A nanobody at this site faces a mixed chemical problem: the exposed edge of a β-strand offers backbone hydrogen bonds, a neighboring helix presents leucines among glutamines, and the surrounding loops carry charges. The target is a bacterial short-chain alcohol dehydrogenase/reductase. Every structure and outcome here comes from computation, with no assay behind it.

Target sequence: MHFYFITGTSSGIGKALAEQLLLREDVRVYGISRTSGINHPNYQHIFADLSDAAQLNQLYPLFKKVYQQTDSVYLINNAAVIEPIRYAGDFSEQAIQQFIQVNLNTPVQLINAFLNIPDTDFQKRVILNVSSGAATKVIDGWSLYGSTKAALDHFSLHIAKELQIKGEGKTTVFSIAPGVVDTPMQEKIRNTAEENFSTVDRFNQLKQNNELVSASIISEKYIRILDQPLDFPNVIFSLRDIS

Starting nanobody: QVQLQESGGGLVQAGGSLTLSCAVSGLTSSIMAVGWFRQAPGKEREFVAAIILSDGRTYYTDSVKGRFTISRDNAKNTVFLQMNSLKPEDTAVYYCAAIPVVIEELISRPSEWHYWGQGTQVTVSS

Computed backbone of the complex, before any changes:
């Protein structure tokens, strides 16, 4: 049996990923978001506000269910916010706290709890963080988004190193940028005023020129990595780097 | 702290109707669902209904489907249980409960619910 825990399943990549996995019979998918848009007998929704750290403690017992040695377990940290998009100095305190909580603290908290599953209770464990090119490329107005994704990339490197040192061979950790995907997040980017984000016209042209990749195609690539994690030796990479 | 205050219980004849109310106060922004449980004499507390505050999805135990309706007001601080076609078997103490995270498969388990009201008696006479 394959058990998938996916944040941000109400739309975009997270929804497409969950829907494609649910075409299989030997899967159970747990989607974590404020709302649900998926109805399937193998899908279980978890209603949570990922900006509220106290709510995450209620999820941890779900990770500690009794698994069999033939089971595989997956954590996909997909939920993220992109707003506010604006220059530093113009953020509210609440916006900073919520942004960092959703994009960094929540994935870290879920990874920490997921790693607490005893090594003897499964055959394969995969942790996949949905990253961004913004983790390494500086885009004006994206200071919170780029910084939180860079931190998550670096955290993923630490976890991979710790697993290597411990000789833990069942767990693989990834932080993978999907490229430019046709999602509600891209719409928010395109609707940002130029004074807050000087290259917004570049993103409008991606839409106009039909250069966005569908969430469906991106999800297929993520699933290929989840199915065969040992074929992908790098912790951090982009889906653009694979065929 | 989250506080829950029930009202609307009482005595009603079989076939009658009652509306229970649950006023939710305190740190309400951290609550994802409000629900109702009931406990008849000599029985364990059982799930009746729940509503997800973020999207309005509702859940019911089989014995009340089609007779009971859970809803919320537009201010989102009060949850109602409309109980129609009441039966003597519906006689119980009804408890309002709230939970910060809803694991959908476990919604009917009382041990998953964190905040509880004092309960209100519903008695259905034959």
């Amino acid at each position: 049996m394959h058990f998938y825990f996916i944040t941000g399943t109400s739309s975009g990549i997270g929804k497409a990923l969950a829907e494609q996995l649910l075409l299989r019979e030997d899967v159970r998918v747990y989607g974590i978001s404020r709302t649900s848009g998926i109805n399937h007998p193998n899908y279980q929704h978890i209603f949570a506000d990922l900006s509220d750290a106290a709510q995450l403690n209620q999820l941890y017992p779900l990770f500690k269910k009794v698994y069999q040695q033939t089971d595989s377990v997956y954590l996909i940290n997909n939920a993220a916010v992109i707003e506010p998009i604006r220059y530093a100095g113009d953020f509210s305190e609440q916006a900073i706290q919520q942004f960092i909580q959703v994009n960094l603290n929540t994935p870290v908290q879920l990874i920490n709890a997921f790693l607490n599953i005893p090594d003897t209770d499964f055959q394969k464990r995969v942790i996949l963080n949905v990253s961004s090119g913004a983790a390494t490329k500086v885009i004006d107005g994206w200071s919170l988004y780029g910084s939180t994704k860079a931190a998550l990339d670096h955290f993923s490197l630490h976890i991979a190193k710790e697993l290597q040192i411990k000789g833990e061979g069942k767990t693989t950790v990834f932080s993978i940028a999907p490229g430019v995907v046709d999602t509600p997040m891209q719409e928010k980017i395109r609707n940002t005023a130029e004074e807050n984000f000087s290259t917004v016209d570049r993103f409008n042209q991606l839409k106009q020129n039909n250069e966005l990749v569908s969430a469906s195609i991106i999800s297929e690539k993520y699933i290929r990595i989840l199915d065969q994690p040992l074929d992908f030796p790098n912790v951090i990479f982009s889906l653009r780097d694979i065929s | 702290q989250v506080q829950l205050q029930e009202s609307g219980g009482g005595l009603v004849q079989a076939g009658g109707s009652l509306t229970l109310s649950c006023a939710v106060s305190g740190l309400t922004s951290s609550i994802m669902a409000v629900g109702w449980f009931r406990q008849a004499p000599g029985k364990e507390r059982e799930f009746v209904a729940a509503i997800i505050l973020s999207d309005g999805r509702t859940y019911y135990t089989d014995s009340v489907k089609g007779r009971f309706t859970i809803s919320r007001d537009n201010a989102k601080n009060t949850v109602f249980l409309q109980m129609n076609s009441l039966k003597p078997e519906d006689t119980a103490v009804y408890y309002c409960a709230a939970i910060p995270v809803v694991i959908e498969e476990l919604i009917s388990r009382p041990s998953e619910w964190h905040y509880w009201g004092q309960g209100t008696q519903v008695t259905v006479s034959s």

Numbering runs sequentially along each chain, not by an antibody scheme. Initially, the binder's CDR3 pairs Val102 and Glu104 with the backbone of target Phe47 and His45, while Pro100, Val101 and Ile103 meet the helix. Binder Met32, Ile52 and Arg57 gather around target Phe47. All mutations are in the binder, and each variant is compared with the parent, the best design so far.

Problem. What follows from Ile52Pro and Tyr59Arg in CDR2?

Solution. Predicted binding is far weaker. In the parent, Ile52 rests against target Phe47 and Tyr59 grazes it; the variant cannot be placed reliably. Proline may distort CDR2, but the arginine could also contribute.

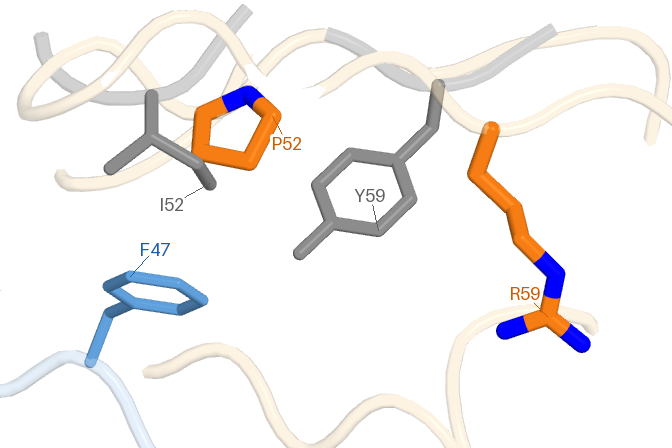
Ile52Pro and Tyr59Arg beside target Phe47, with old side chains gray, new ones orange and target residues blue. The close-ups each come from a single predicted structure, whose polar contacts are dashed; a bond that most other predictions lack is treated as absent in the text.

Problem. How does Glu104Met in CDR3 fare?

Solution. It scores below the parent. Glutamate lies against target Gln44 and hydrogen-bonds to the backbone of His45. Methionine touches target Phe47 instead, and even the backbone pairing with His45 disappears. A nonpolar contact apparently cannot replace this polar anchoring.

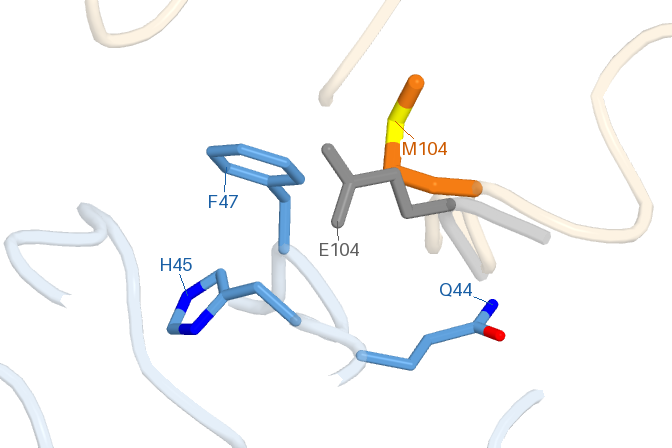
Glu104Met with target Gln44, His45 and Phe47.

Problem. Is Ser29Trp in CDR1 with Val101Leu in CDR3 favorable?

Solution. The pair is computed to be unfavorable. Tryptophan reaches target Asp52 and Ala54, where serine had no steady partner. Leucine keeps valine's contacts with target Ala48, Gln55 and Gln58 and adds Ile46 and Leu59. These gains leave the decline unexplained.

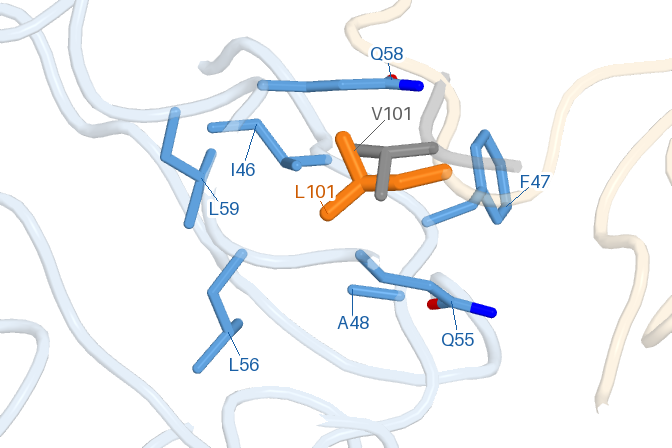
Val101Leu among target Ile46, Ala48, Gln55, Gln58 and Leu59.

Problem. What does His114Gln in CDR3 do?

Solution. It gives a better predicted binder and becomes the parent. Histidine merely leans on target Gln58, whereas glutamine hydrogen-bonds to it. A flexible amide, both donor and acceptor, seems well suited to this polar part of the helix.

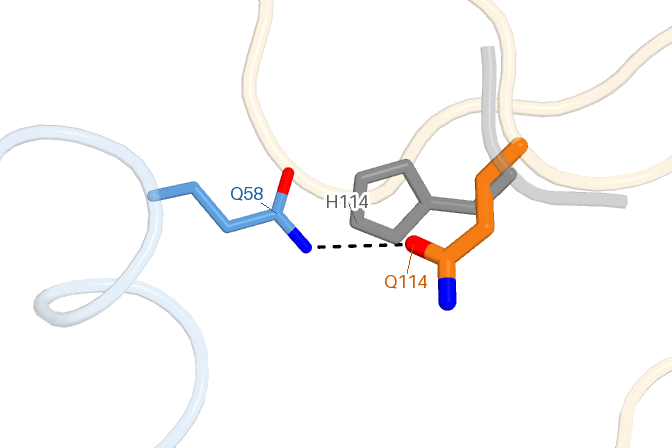
His114Gln beside target Gln58.

Problem. How do Ser30Arg in CDR1 and Asp55Met in CDR2 affect the design?

Solution. Predicted binding is stronger, and both are kept. Arg30 trades serine's backbone hydrogen bond to target Gln55 for a salt bridge with target Asp52. Met55 extends aspartate's contact with target Thr35 to Ser36 and Phe47, although binder Arg57 loses a hydrogen bond to the Ser36 backbone. Charge pairing, added nonpolar contact or both could be responsible.

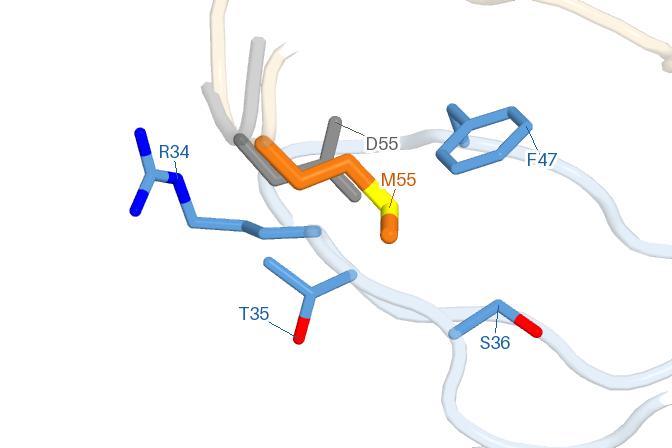
Asp55Met near target Thr35, Ser36 and Phe47.

Problem. What happens with Tyr59Met in CDR2 plus Pro100Glu and Leu106Ile in CDR3?

Solution. The variant is a poorer predicted binder. Glu100 stays against target Gln55 and adds a hydrogen bond to Gln58, but positions 59 and 106 lose their faint contacts with target Phe47 and Lys65. Binder Glu104 also loses its hold on target His45, plausibly the larger cost.

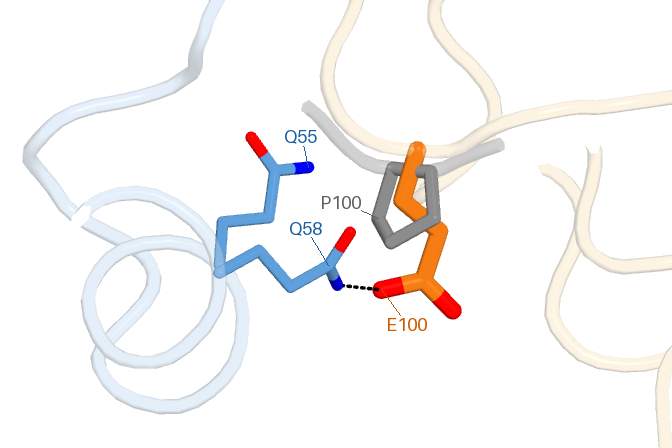
Pro100Glu with target Gln55 and Gln58.

Problem. How does the reversion Met55Asp perform alongside Pro100Arg?

Solution. It scores below the parent. Asp55 retains target Thr35 but gives up Ser36 and Phe47, while Arg100 touches target Gln55 as proline did. Binder Arg30 gains a salt bridge to target Asp49, and binder Gln114 a hydrogen bond to target Gln55. Losing methionine's packing may outweigh these, though neither mutation is tested alone.

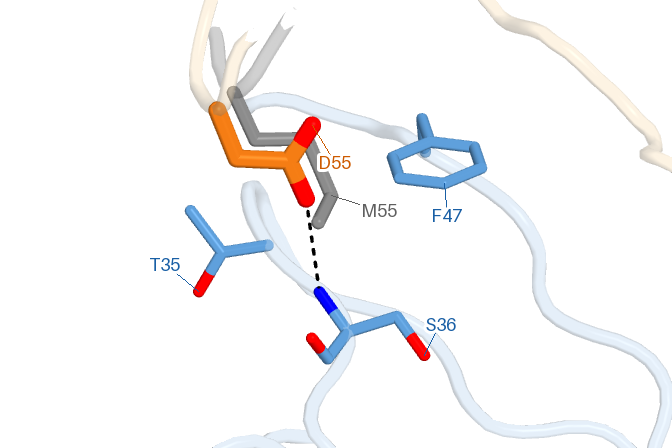
Met55Asp near target Thr35, Ser36 and Phe47.

Problem. What comes of Val102Pro with Ile103Phe in CDR3?

Solution. The combination is computed to be strongly unfavorable, and no trustworthy complex emerges. The parent's Val102 pairs with the backbone of target Phe47, and Ile103 nestles against target Ile46, Leu62 and Lys65. Proline lacks the amide hydrogen used in strand pairing, and phenylalanine may crowd its neighbors; either could dislodge the loop.

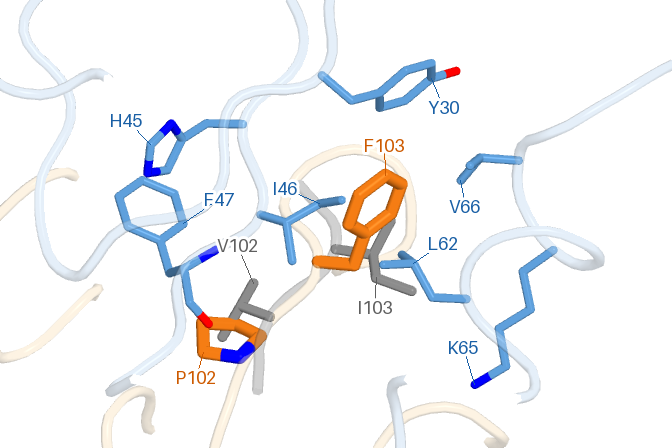
Val102Pro and Ile103Phe overlaid on the parent's pose, near target Ile46, Phe47, Leu62 and Lys65.

Problem. What is the effect of Ile99Val, Pro100Arg and Val101Leu together in CDR3?

Solution. This variant scores above the parent and replaces it. Arg100 keeps the contact with target Gln55 and now forms a salt bridge with target Asp52. Leu101 again extends to target Ile46 and Leu59, Val99 newly brushes Gln58, and binder Gln114 hydrogen-bonds to target Gln55. Arg100 and Leu101 each appeared in a losing variant, so their value may depend on the accompanying mutations.

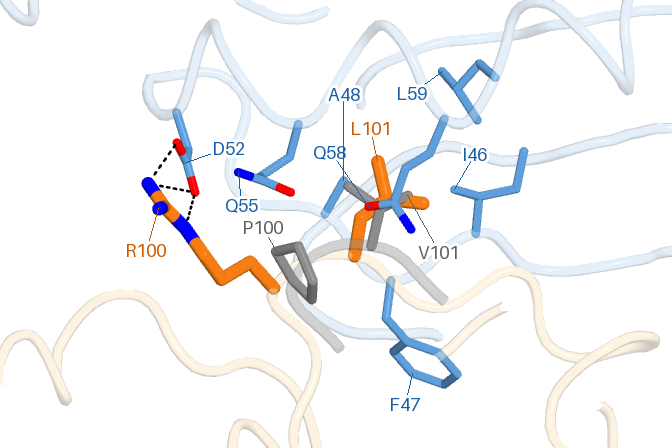
Val101Leu and Pro100Arg with target Ile46, Asp52, Gln55 and Leu59.

Problem. How does a variant with Tyr59Asn, Leu101Phe and Val102Ala compare?

Solution. It is a much poorer predicted binder. Phe101 keeps most of leucine's partners but loses target Gln55. Ala102 preserves the backbone bond to target Phe47 without valine's packing, and binder Asn59 and Arg57 no longer touch that residue. Binder Glu104 loses its hydrogen bonds to target His45. Exposing Phe47 while loosening the strand pairing probably explains the drop.

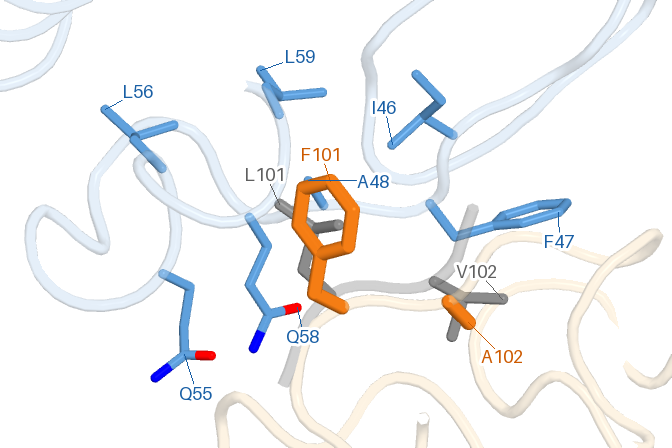
Leu101Phe and Val102Ala among target Ile46, Phe47, Gln55 and Leu59.

Problem. What results from Arg30Ser in CDR1 with Leu106Phe and Ile107Leu in CDR3?

Solution. Predicted binding is weaker. Ser30 hydrogen-bonds to target Asp52, which arginine lay against, but binder Arg100 loses its salt bridge there and binder Arg57 leaves target Phe47. Phe106 only skims target Leu62, and position 107 stays out of contact. Reduced charge pairing is a plausible cause.

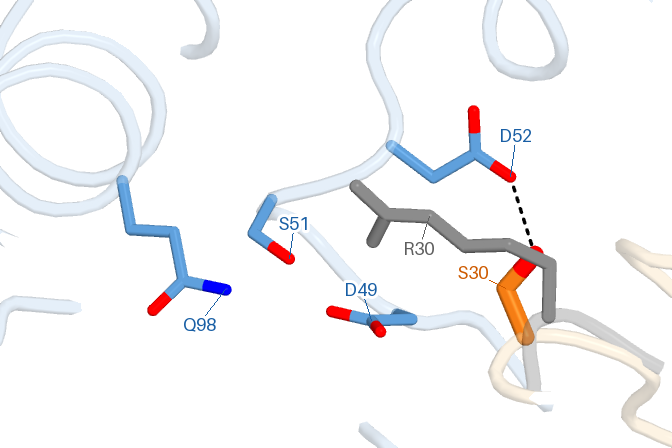
Arg30Ser near target Asp49, Ser51 and Asp52.

Problem. Do Tyr59Phe in CDR2 and Val99Trp in CDR3 help or hurt?

Solution. Together they are computed to be unfavorable. Trp99 turns valine's light touch on target Gln58 into a hydrogen bond, while Phe59 loses tyrosine's marginal contact with target Phe47. These small changes do not clearly account for the result.

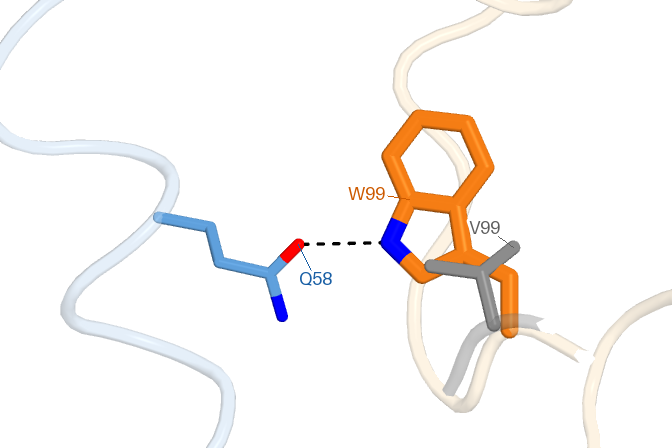
Val99Trp beside target Gln58.

Problem. What do Leu101His and Glu104Gly do in CDR3?

Solution. The variant scores far below the parent and has no dependable binding geometry. Histidine puts a polar ring where leucine met target Ile46, Ala48 and Leu59. Glycine removes the side chain that lay along target His45 and Phe47 and adds flexibility. Both ends of the paired segment may be weakened.

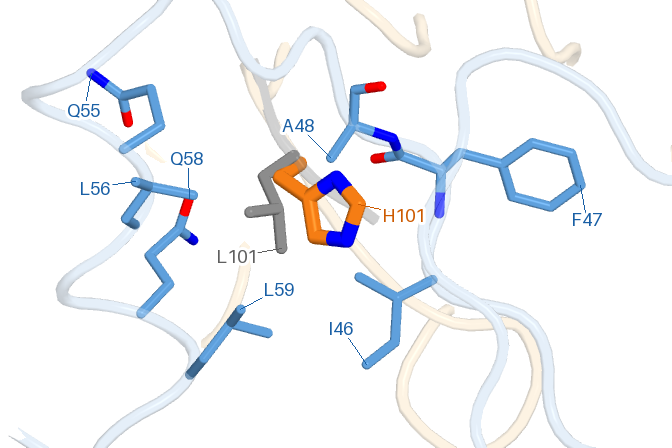
Leu101His overlaid on the parent's pose, among target Ile46, Ala48, Gln55 and Leu59.

Problem. How do Glu104Thr and Gln114Tyr fare in CDR3?

Solution. They make a poorer predicted binder. Threonine preserves the hydrogen bonds to the backbone of target His45 but loses glutamate's packing on His45 and Phe47. Tyr114 rests on target Gln58, giving up glutamine's hydrogen bond to Gln55. Either loss could matter.

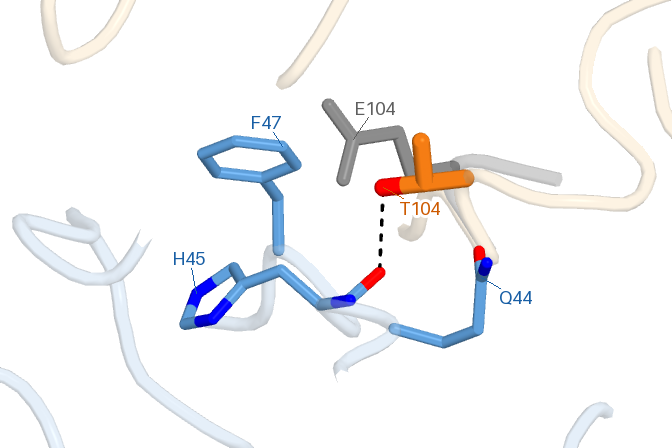
Glu104Thr with target Gln44, His45 and Phe47.

Problem. What happens when Arg100Tyr accompanies Glu105His in CDR3?

Solution. Predicted binding weakens. Tyr100 gains a backbone hydrogen bond to target Gln55 but loses the salt bridge to Asp52. His105 hydrogen-bonds to target Gln44, giving up glutamate's salt bridge with Arg28 and hydrogen bond to Tyr30. Binder Glu104 and Gln114 also lose hydrogen bonds. Neutral rings appear to be poor substitutes for these complementary charges.

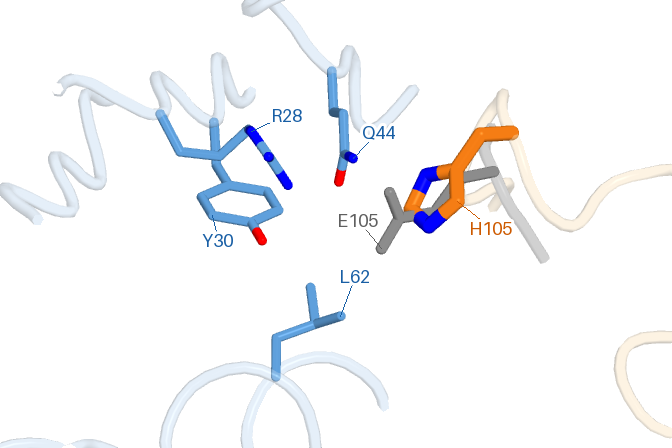
Glu105His near target Arg28, Tyr30 and Gln44.

Problem. What is the effect of Ile52Phe in CDR2?

Solution. It is computed to be highly unfavorable. Isoleucine sits against target Phe47, whereas the variant finds no convincing placement. Since this mutation stands alone, the position is clearly sensitive in the model, probably because the larger ring does not fit.

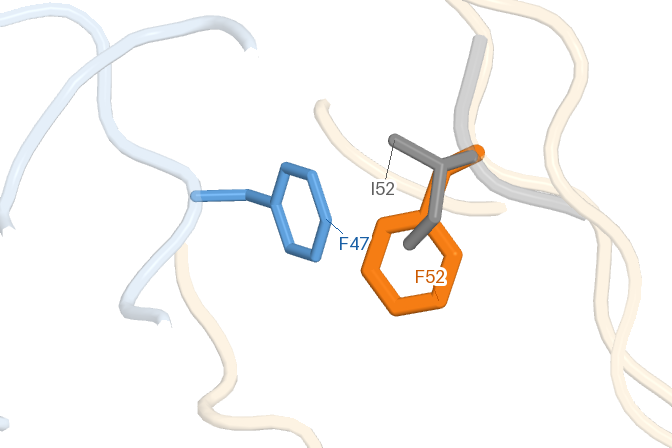
Ile52Phe overlaid on the parent's pose beside target Phe47.

The best design overall carries Ser30Arg, Asp55Met, Ile99Val, Pro100Arg, Val101Leu and His114Gln. It is a far better predicted binder than the start, with a confidently modelled interface.

Final nanobody: QVQLQESGGGLVQAGGSLTLSCAVSGLTSRIMAVGWFRQAPGKEREFVAAIILSMGRTYYTDSVKGRFTISRDNAKNTVFLQMNSLKPEDTAVYYCAAVRLVIEELISRPSEWQYWGQGTQVTVSS

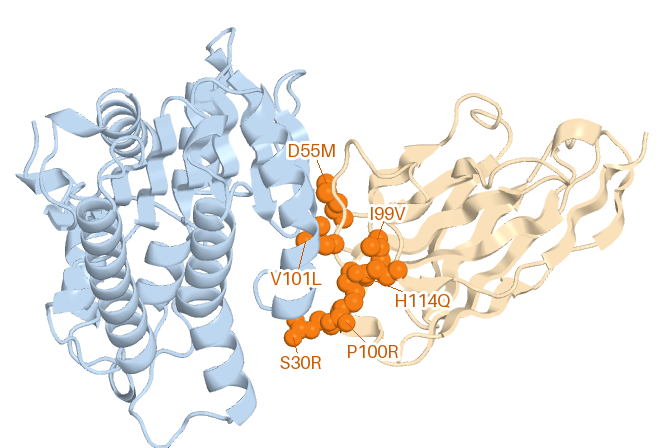
The final complex, with the target pale blue, the binder pale orange and side chains that differ from the start as orange spheres.

The predictions favor a binder that pairs with the target's strand edge and surrounds its Phe47. Binder Val102 and Glu104 supply the backbone pairing, with glutamate adding both hydrogen bonding and packing at target His45. Binder Met32, Ile52, Met55, Arg57 and Val102 cover target Phe47 with largely aliphatic surface, while binder Leu101 and Ile103 meet the nonpolar patch of target Ile46, Leu59 and Leu62.

Around this core, the favored designs place arginines at binder positions 30 and 100 near target Asp52, glutamate at 105 facing target Arg28, and glutamine at 114 beside the helix glutamines. Apart from Gln114, the new residues are supported only in combination.

The predictions argue against phenylalanine at binder position 52 and methionine at 104. With less certainty, they also disfavor proline at 52 or 102, rings at 101 or 103, and removal of the paired charges. Extra contacts do not appear to compensate for disturbing the strand pairing.